# Pairing a minibinder with the strands of a Massilia protein

The target was a ClpX-type ZB domain-containing protein from Massilia sp. CF038, and its sequence here may represent only one domain.

Target sequence: MNRNNPPLVIDAARVIAYAFVDDIPYRQWGSLYVAGERVEQVPCLAICSNLGADMGALLCHCDADWHVLGVMLGASVEAGKARAEDNYPGVASRWVDRETSVEAALDYYDAQPERTRCSFCGKRRFEFMGSYVEGDTALICGECISAFHRELNKES

The starting design was a 76-residue minibinder: MLKEKPISEFSEEVRSAARLVAAFSNITVTVMEAAKTIKVYPSKKDPDIVIVEVSYFDEDGNLQTEVYGYPKEEIN

Computed backbone of the complex, before any changes:
Amino acid sequence: MNRNNPPLVIDAARVIAYAFVDDIPYRQWGSLYVAGERVEQVPCLAICSNLGADMGALLCHCDADWHVLGVMLGASVEAGKARAEDNYPGVASRWVDRETSVEAALDYYDAQPERTRCSFCGKRRFEFMGSYVEGDTALICGECISAFHRELNKES
Amino acid sequence: MLKEKPISEFSEEVRSAARLVAAFSNITVTVMEAAKTIKVYPSKKDPDIVIVEVSYFDEDGNLQTEVYGYPKEEIN
């Protein structure tokens, strides 16, 4: 089977470790859904750390192209690996650890073709709170919208 | 989908996003509500339809996406 390694960042999460599980039957009884359709198992797992978060680790269940299909939050990388073993017995021996720095992960994130930053304040999507608007060439975050509205509506 | 959801069942923020999208032809408004990400954007197939796409991870951690379409005249 042809297996592709993950990117340095999946969504907004730095990949700490990954494993292929395409040949391990999903053990834990339950349902995994992708776009409303039930699936039995995933081929790929990643342990990730959110670029905008300070603690914890994510167990990401991914398709063969590393799109995230399911996420389980854990207290640590070790907790995520333990949960993965529960679902895919034998995966414990398969983890490939990555030594990607946060700096390298941010460089990767910033280089992606989709718009990753507010065009007005420069904050990345995970660095501002709340809603935002995207157009053809620009993104404006809710923080900037509020600030501009406030200034433009001041009495002179 | 077997049942439709009236636009009035969405929050005011989502309804406001829909009005913005109805007024502008080329924007997407993303609304963050609790554990849901709600994207509001114009339909590529029908310029008179505004799409409301709701995404969330369910209690098992699986990604779920619900897609609704509304004629612009129903959004005001």
């Amino acid at each position: 089977m042809n297996r592709n390694n993950p990117p340095l960042v999946i969504d907004a999460a730095r990949v700490i470790a990954y494993a292929f599980v395409d040949d391990i039957p999903y053990r834990q009884w339950g349902s995994l859904y992708v776009a409303g359709e039930r699936v039995e198992q995933v081929p790929c797992l990643a342990i990730c750390s959110n670029l905008g978060a300070d603690m914890g680790a994510l167990l990401c269940h991914c398709d063969a192209d590393w799109h995230v299909l399911g996420v389980m939050l854990g207290a640590s990388v070790e907790a995520g690996k333990a949960r993965a073993e529960d679902n895919y017995p034998g995966v414990a021996s398969r983890w490939v650890d990555r030594e990607t720095s946060v700096e390298a992960a941010l460089d990767y994130y910033d280089a992606q073709p989709e718009r990753t930053r507010c065009s007005f304040c420069g904050k990345r999507r995970f660095e501002f709170m709340g809603s935002y608007v995207e157009g053809d060439t620009a993104l404006i975050c809710g923080e900037c919208i509020s600030a501009f509205h406030r200034e433009l509506n001041k009495e002179s | 989908m077997l049942k439709e959801k009236p636009i009035s069942e969405f929050s005011e923020e989502v309804r406001s996003a829909a009005r913005l999208v109805a007024a502008f032809s080329n924007i997407t408004v993303t609304v963050m509500e609790a554990a849901k990400t709600i994207k509001v954007y114009p339909s590529k197939k029908d310029p008179d339809i505004v799409i409301v796409e709701v995404s969330y991870f369910d209690e098992d951690g699986n990604l779920q996406t619900e897609v609704y379409g509304y004629p612009k005249e129903e959004i005001n």

The site centred on target strands containing Y132 to E134 and V71, together with nearby loops. The binder's first strand paired with the former, and its fourth strand with the latter. All structures and effects described here came from computation, not from experiment.

## The paired strands and their flanking loops

For the I27D, M32D, Q64L variant, the interface with the target was predicted to be far weaker than that of the starting design, the current lead. Binder I27 and M32 had rested on target V133 and G130, while Q64 only grazed Y33 and G36. The variant could not be placed reliably. Putting carboxylates at nonpolar contacts may have been costly, though no substitution was isolated.

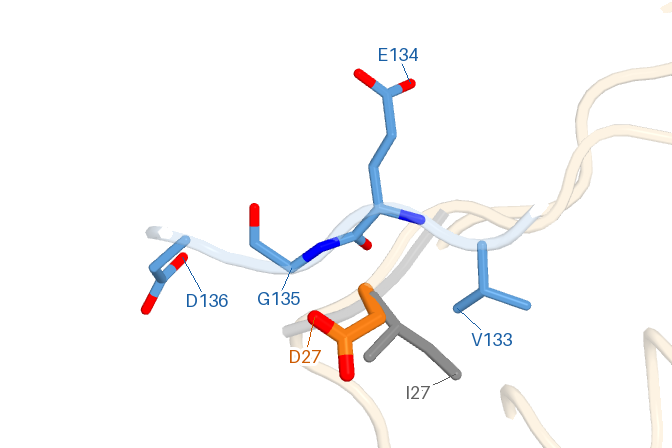
I27D laid onto the earlier pose near target V133 to D136, with the old side chain gray, the new one orange and target residues blue. Each close-up shows one of several predicted models, with close polar atoms joined by dashes; the discussion ignores those that don't recur across predictions.

The binder carrying I27L, T30L and L63Y fell far short of the current lead in predicted binding. Binder L27 still touched target V133, L30 kept its pairing with Y132 and added a backbone hydrogen bond to S131, and position 63 switched its backbone partner from L69 to V71. The pose shifted: binder F57 traded target G70 for L73, and G61 and N62 lost their bonds to V71 and S31. These mixed changes did not single out a cause.

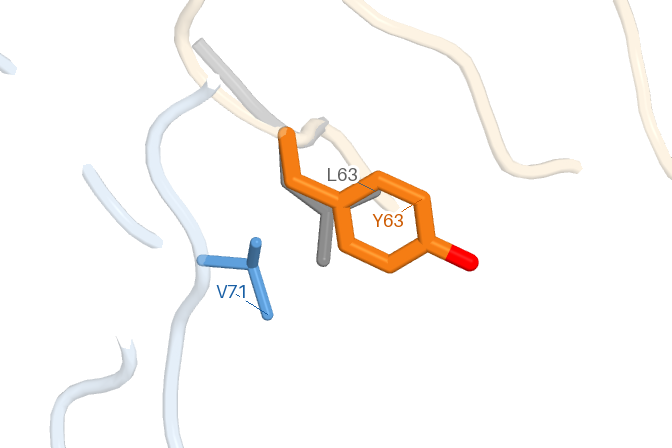
L63Y beside target V71, with the old binder laid onto the new pose.

Taken together, V31I, D60F and N62Q were expected to loosen binding. Binder positions 31 and 60 remained marginal to the interface. N62, however, had hydrogen-bonded to the target's S31 backbone and packed on L32 and Y33, whereas the longer glutamine lay against M72. Binder L63 also lost its pairing with target L69, suggesting a disturbed fourth strand.

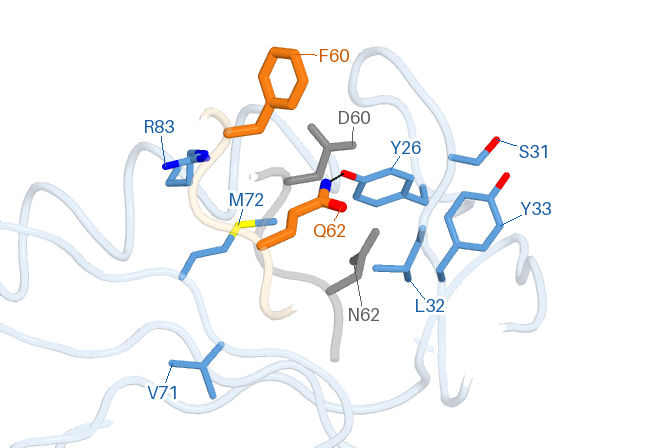
N62Q and D60F among target residues including S31, L32, Y33, M72 and R83.

For the N26Y, T30I, M32A design, modelled binding was far worse, with no dependable pose. The substitutions removed the amide that bonded to target D136, the hydroxyl of the threonine lying on Y132, and most of the side chain covering G130. Any of these could have mattered.

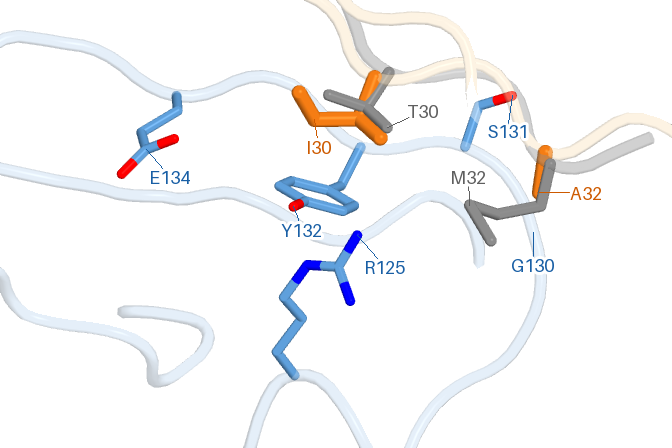
T30I and M32A near target G130, S131 and Y132.

## The binder's third and fourth strands

The binder carrying I51V roughly matched the current lead in predicted binding and was not kept. Neither residue, on the binder's third strand, made steady contact with the target, which probably explained why losing a methyl group mattered little.

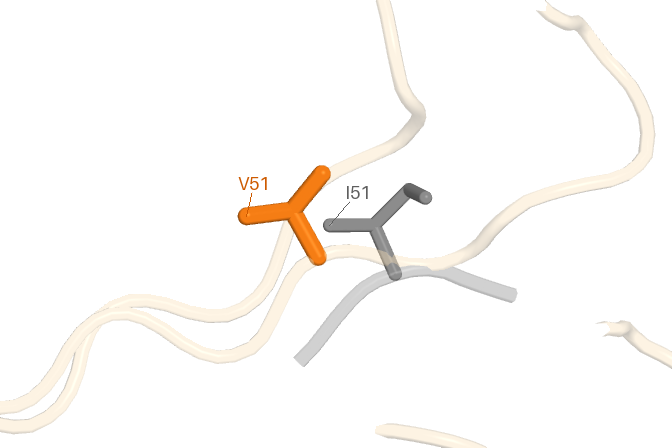
I51V, with no target residue close enough to draw.

In combination, N26E, I27V and L63P were expected to bind less tightly. Binder V27 still packed on target V133, but the hydrogen bond from position 26 to D136 disappeared, as did the pairing of position 63 with L69. Glutamate is a poor partner for aspartate, and proline lacks the backbone NH used in strand pairing, so either could have contributed.

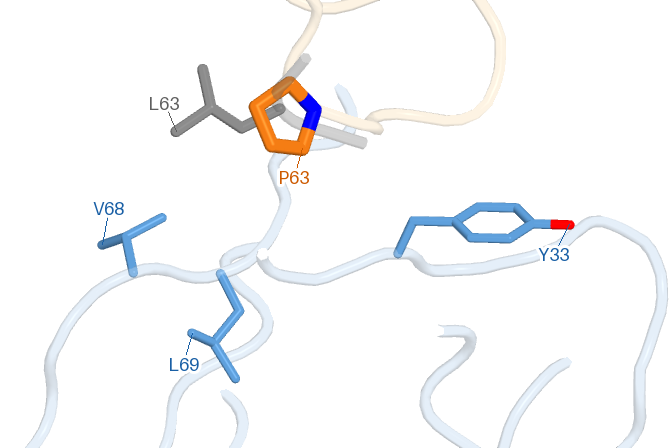
L63P near target Y33, V68 and L69.

For the Q64N variant, the computed interface was about as strong as before, and the lead stayed unchanged. Both amides merely brushed target Y33 and G36, so shortening the side chain apparently sacrificed little.

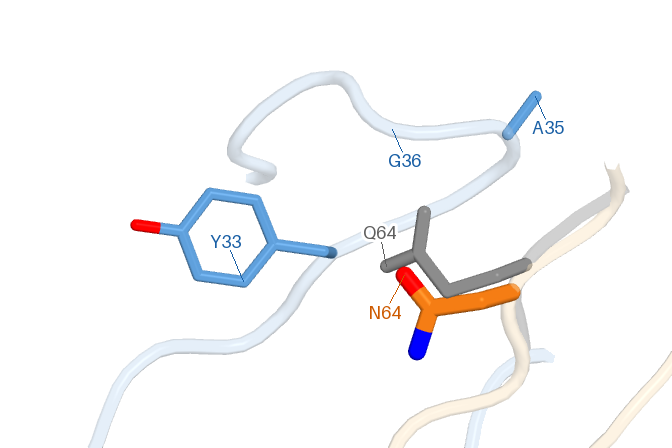
Q64N near target Y33, A35 and G36.

The binder carrying only L63Y outperformed the starting design in predicted binding and became the current lead. Leucine had paired with target L69; tyrosine paired with V71 and also packed against it. The ring plausibly supplied a broader nonpolar surface, outweighing the loss of binder N26's bond to D136, N62's bond to S31 and F57's contact with G70. The earlier setback with L63Y therefore probably involved its companions, I27L and T30L. Subsequent designs were built on Y63.

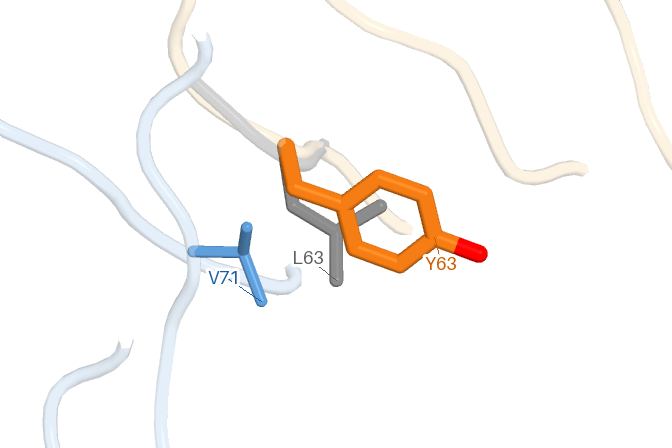
L63Y against target V71, with the old binder laid onto the new pose.

## The surface from target G130 to E134

Taken together, I27Y, V29I and Q64Y were expected to bind far less tightly than the current lead. Binder I27 and V29 had both packed on target V133, and Q64 had skimmed Y33 and A35. No trustworthy pose emerged, perhaps because larger residues crowded V133.

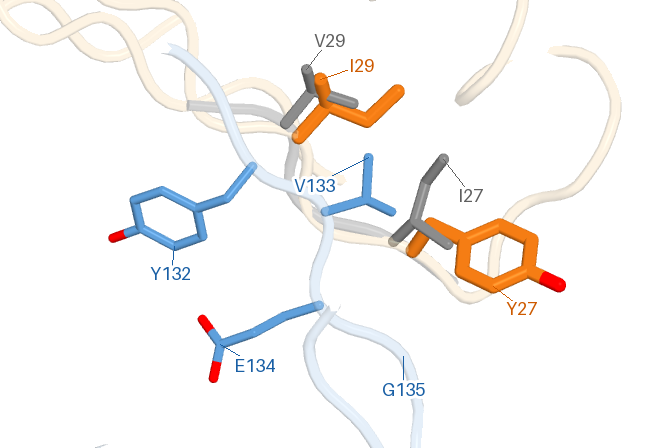
I27Y and V29I near target Y132 to G135.

For the V29M, T30L, G61M variant, predicted binding was also far worse, and the pose was uncertain. In the lead, binder V29 touched target V133, T30 paired with Y132, and G61 paired with L73. Valine and threonine favor strands, and glycine fits where side chains cannot, so the replacements may have upset either paired edge.

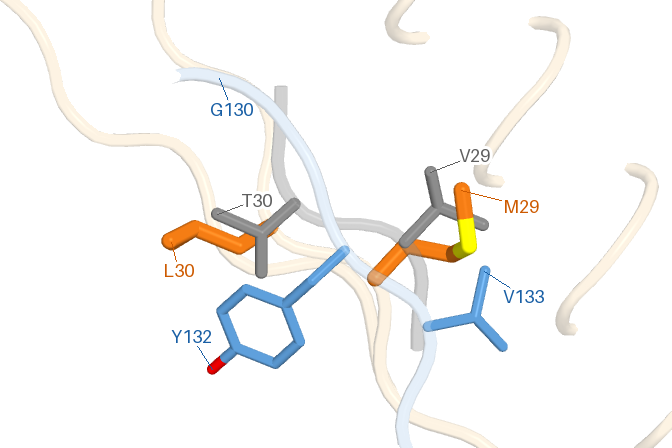
T30L and V29M near target G130, Y132 and V133.

The binder carrying M32F underperformed the current lead in modelled binding. Phenylalanine kept methionine's contact with target G130 and also reached Y132, so the contacts did not explain the decline.

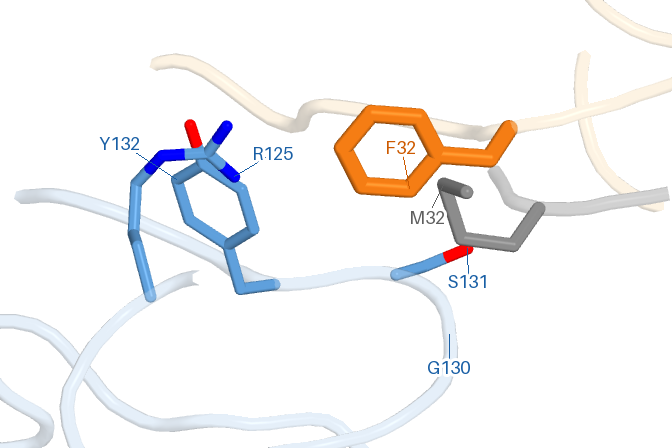
M32F near target R125 and G130 to Y132.

As a set, I27F, Y63F and Q64N were expected to weaken binding. Binder F27 touched target G135 as well as V133, N26 came to rest on D136, F63 preserved the pairing and packing with V71, and N64 had no steady contact. The cost might have lain in the bulk at 27 or the missing hydroxyl at 63, but the contacts did not say.

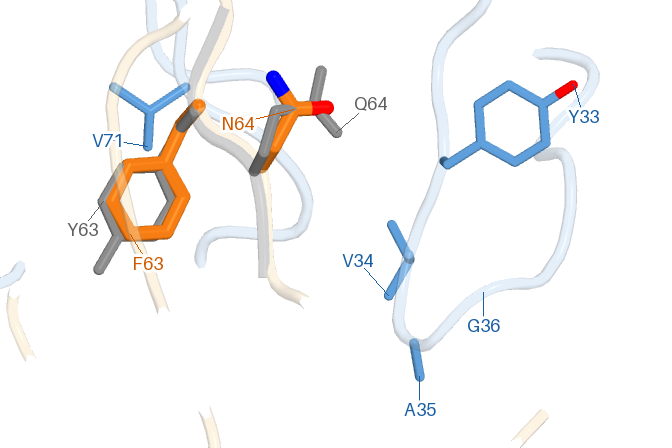
Y63F and Q64N near target Y33 to G36 and V71.

For the M32K variant, predicted binding was essentially unchanged, and methionine was retained. Lysine also packed on target G130, its hydrocarbon stem presumably standing in for methionine.

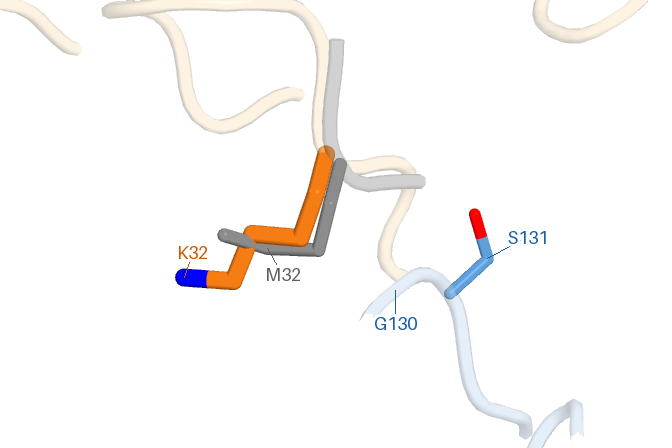
M32K beside target G130 and S131.

## The binder's loops and strand ends

The binder carrying I27F, T28V and N62Q fell far behind the current lead in computed binding and had no reliable pose. Binder I27 had packed on target V133, T28 had paired with E134, and N62 had lain on L32. Both I27F and N62Q had appeared in weaker designs before, but never alone.

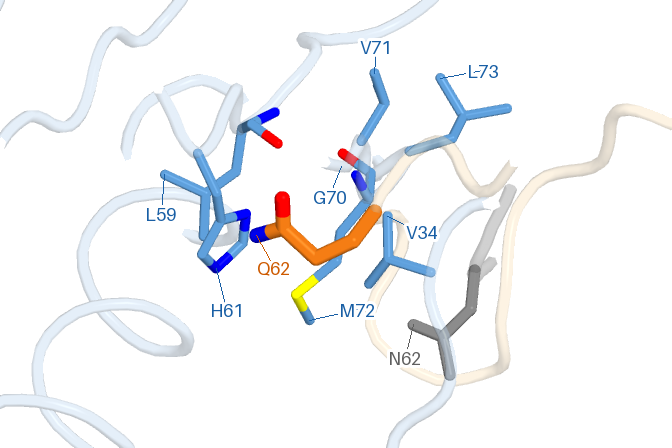
N62Q laid onto the earlier pose, near target residues including V34 and G70 to L73.

Taken together, M1G, K3L and A34G were expected to tighten binding, and this design became the current lead. None of these binder loop positions steadily touched the target before or after. Any benefit was presumably indirect and could not be assigned to one substitution.

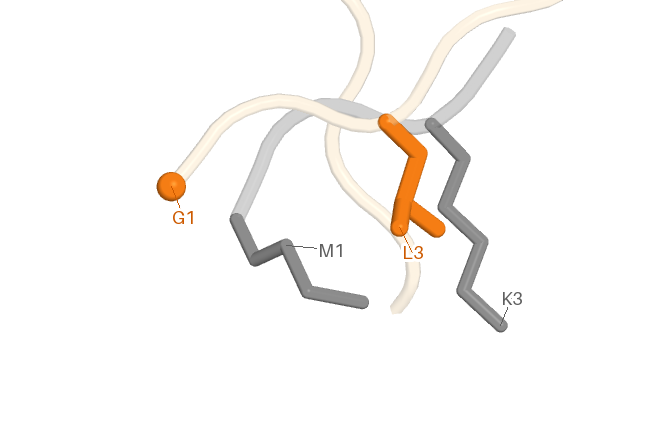
M1G and K3L, with no target residue close enough to draw.

For M32F on this new lead, the modelled interface was about equally strong, and the substitution was not kept. The ring again touched target G130 and Y132. On neither background did the extra contact bring an advantage.

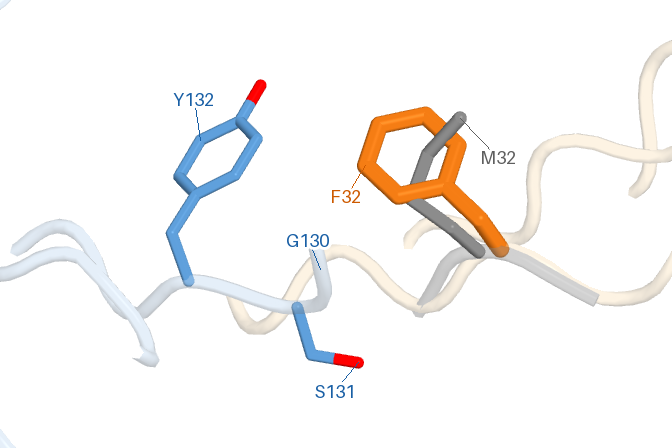
M32F beside target G130, S131 and Y132.

## The interface as a whole

The best design carried M1G, K3L, A34G and L63Y. It was predicted to bind far better than the starting design, with a confidently modelled interface.

Final sequence: GLLEKPISEFSEEVRSAARLVAAFSNITVTVMEGAKTIKVYPSKKDPDIVIVEVSYFDEDGNYQTEVYGYPKEEIN

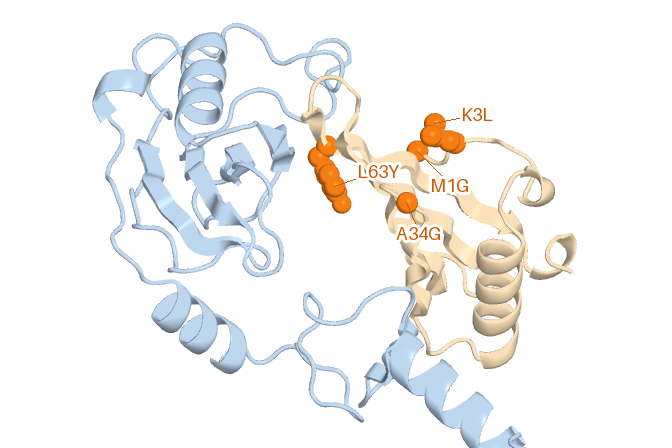
The final complex, with the target pale blue, the binder pale orange and side chains that differ from the start as orange spheres.

The predictions favored backbone pairing in both regions: binder T28 and T30 with target E134 and Y132, and binder G61 and Y63 with target L73 and V71. Around these, binder I27 and V29 packed on target V133, and F57 on V71 and L73. Binder E13 hydrogen-bonded to target S131, while N62 and the D60 backbone bonded to R83.

Among side chains, the clearest preference was for tyrosine over leucine at binder position 63, against target V71. Position 32 accepted a long, flexible methionine or lysine over G130 and gained nothing from phenylalanine. The models also favored keeping the β-branched residues at 27 to 30, glycine at 61 and asparagine at 62, while avoiding aspartate or aromatic bulk at 27 and proline at 63. Those last preferences were less certain, because each came from designs with several substitutions.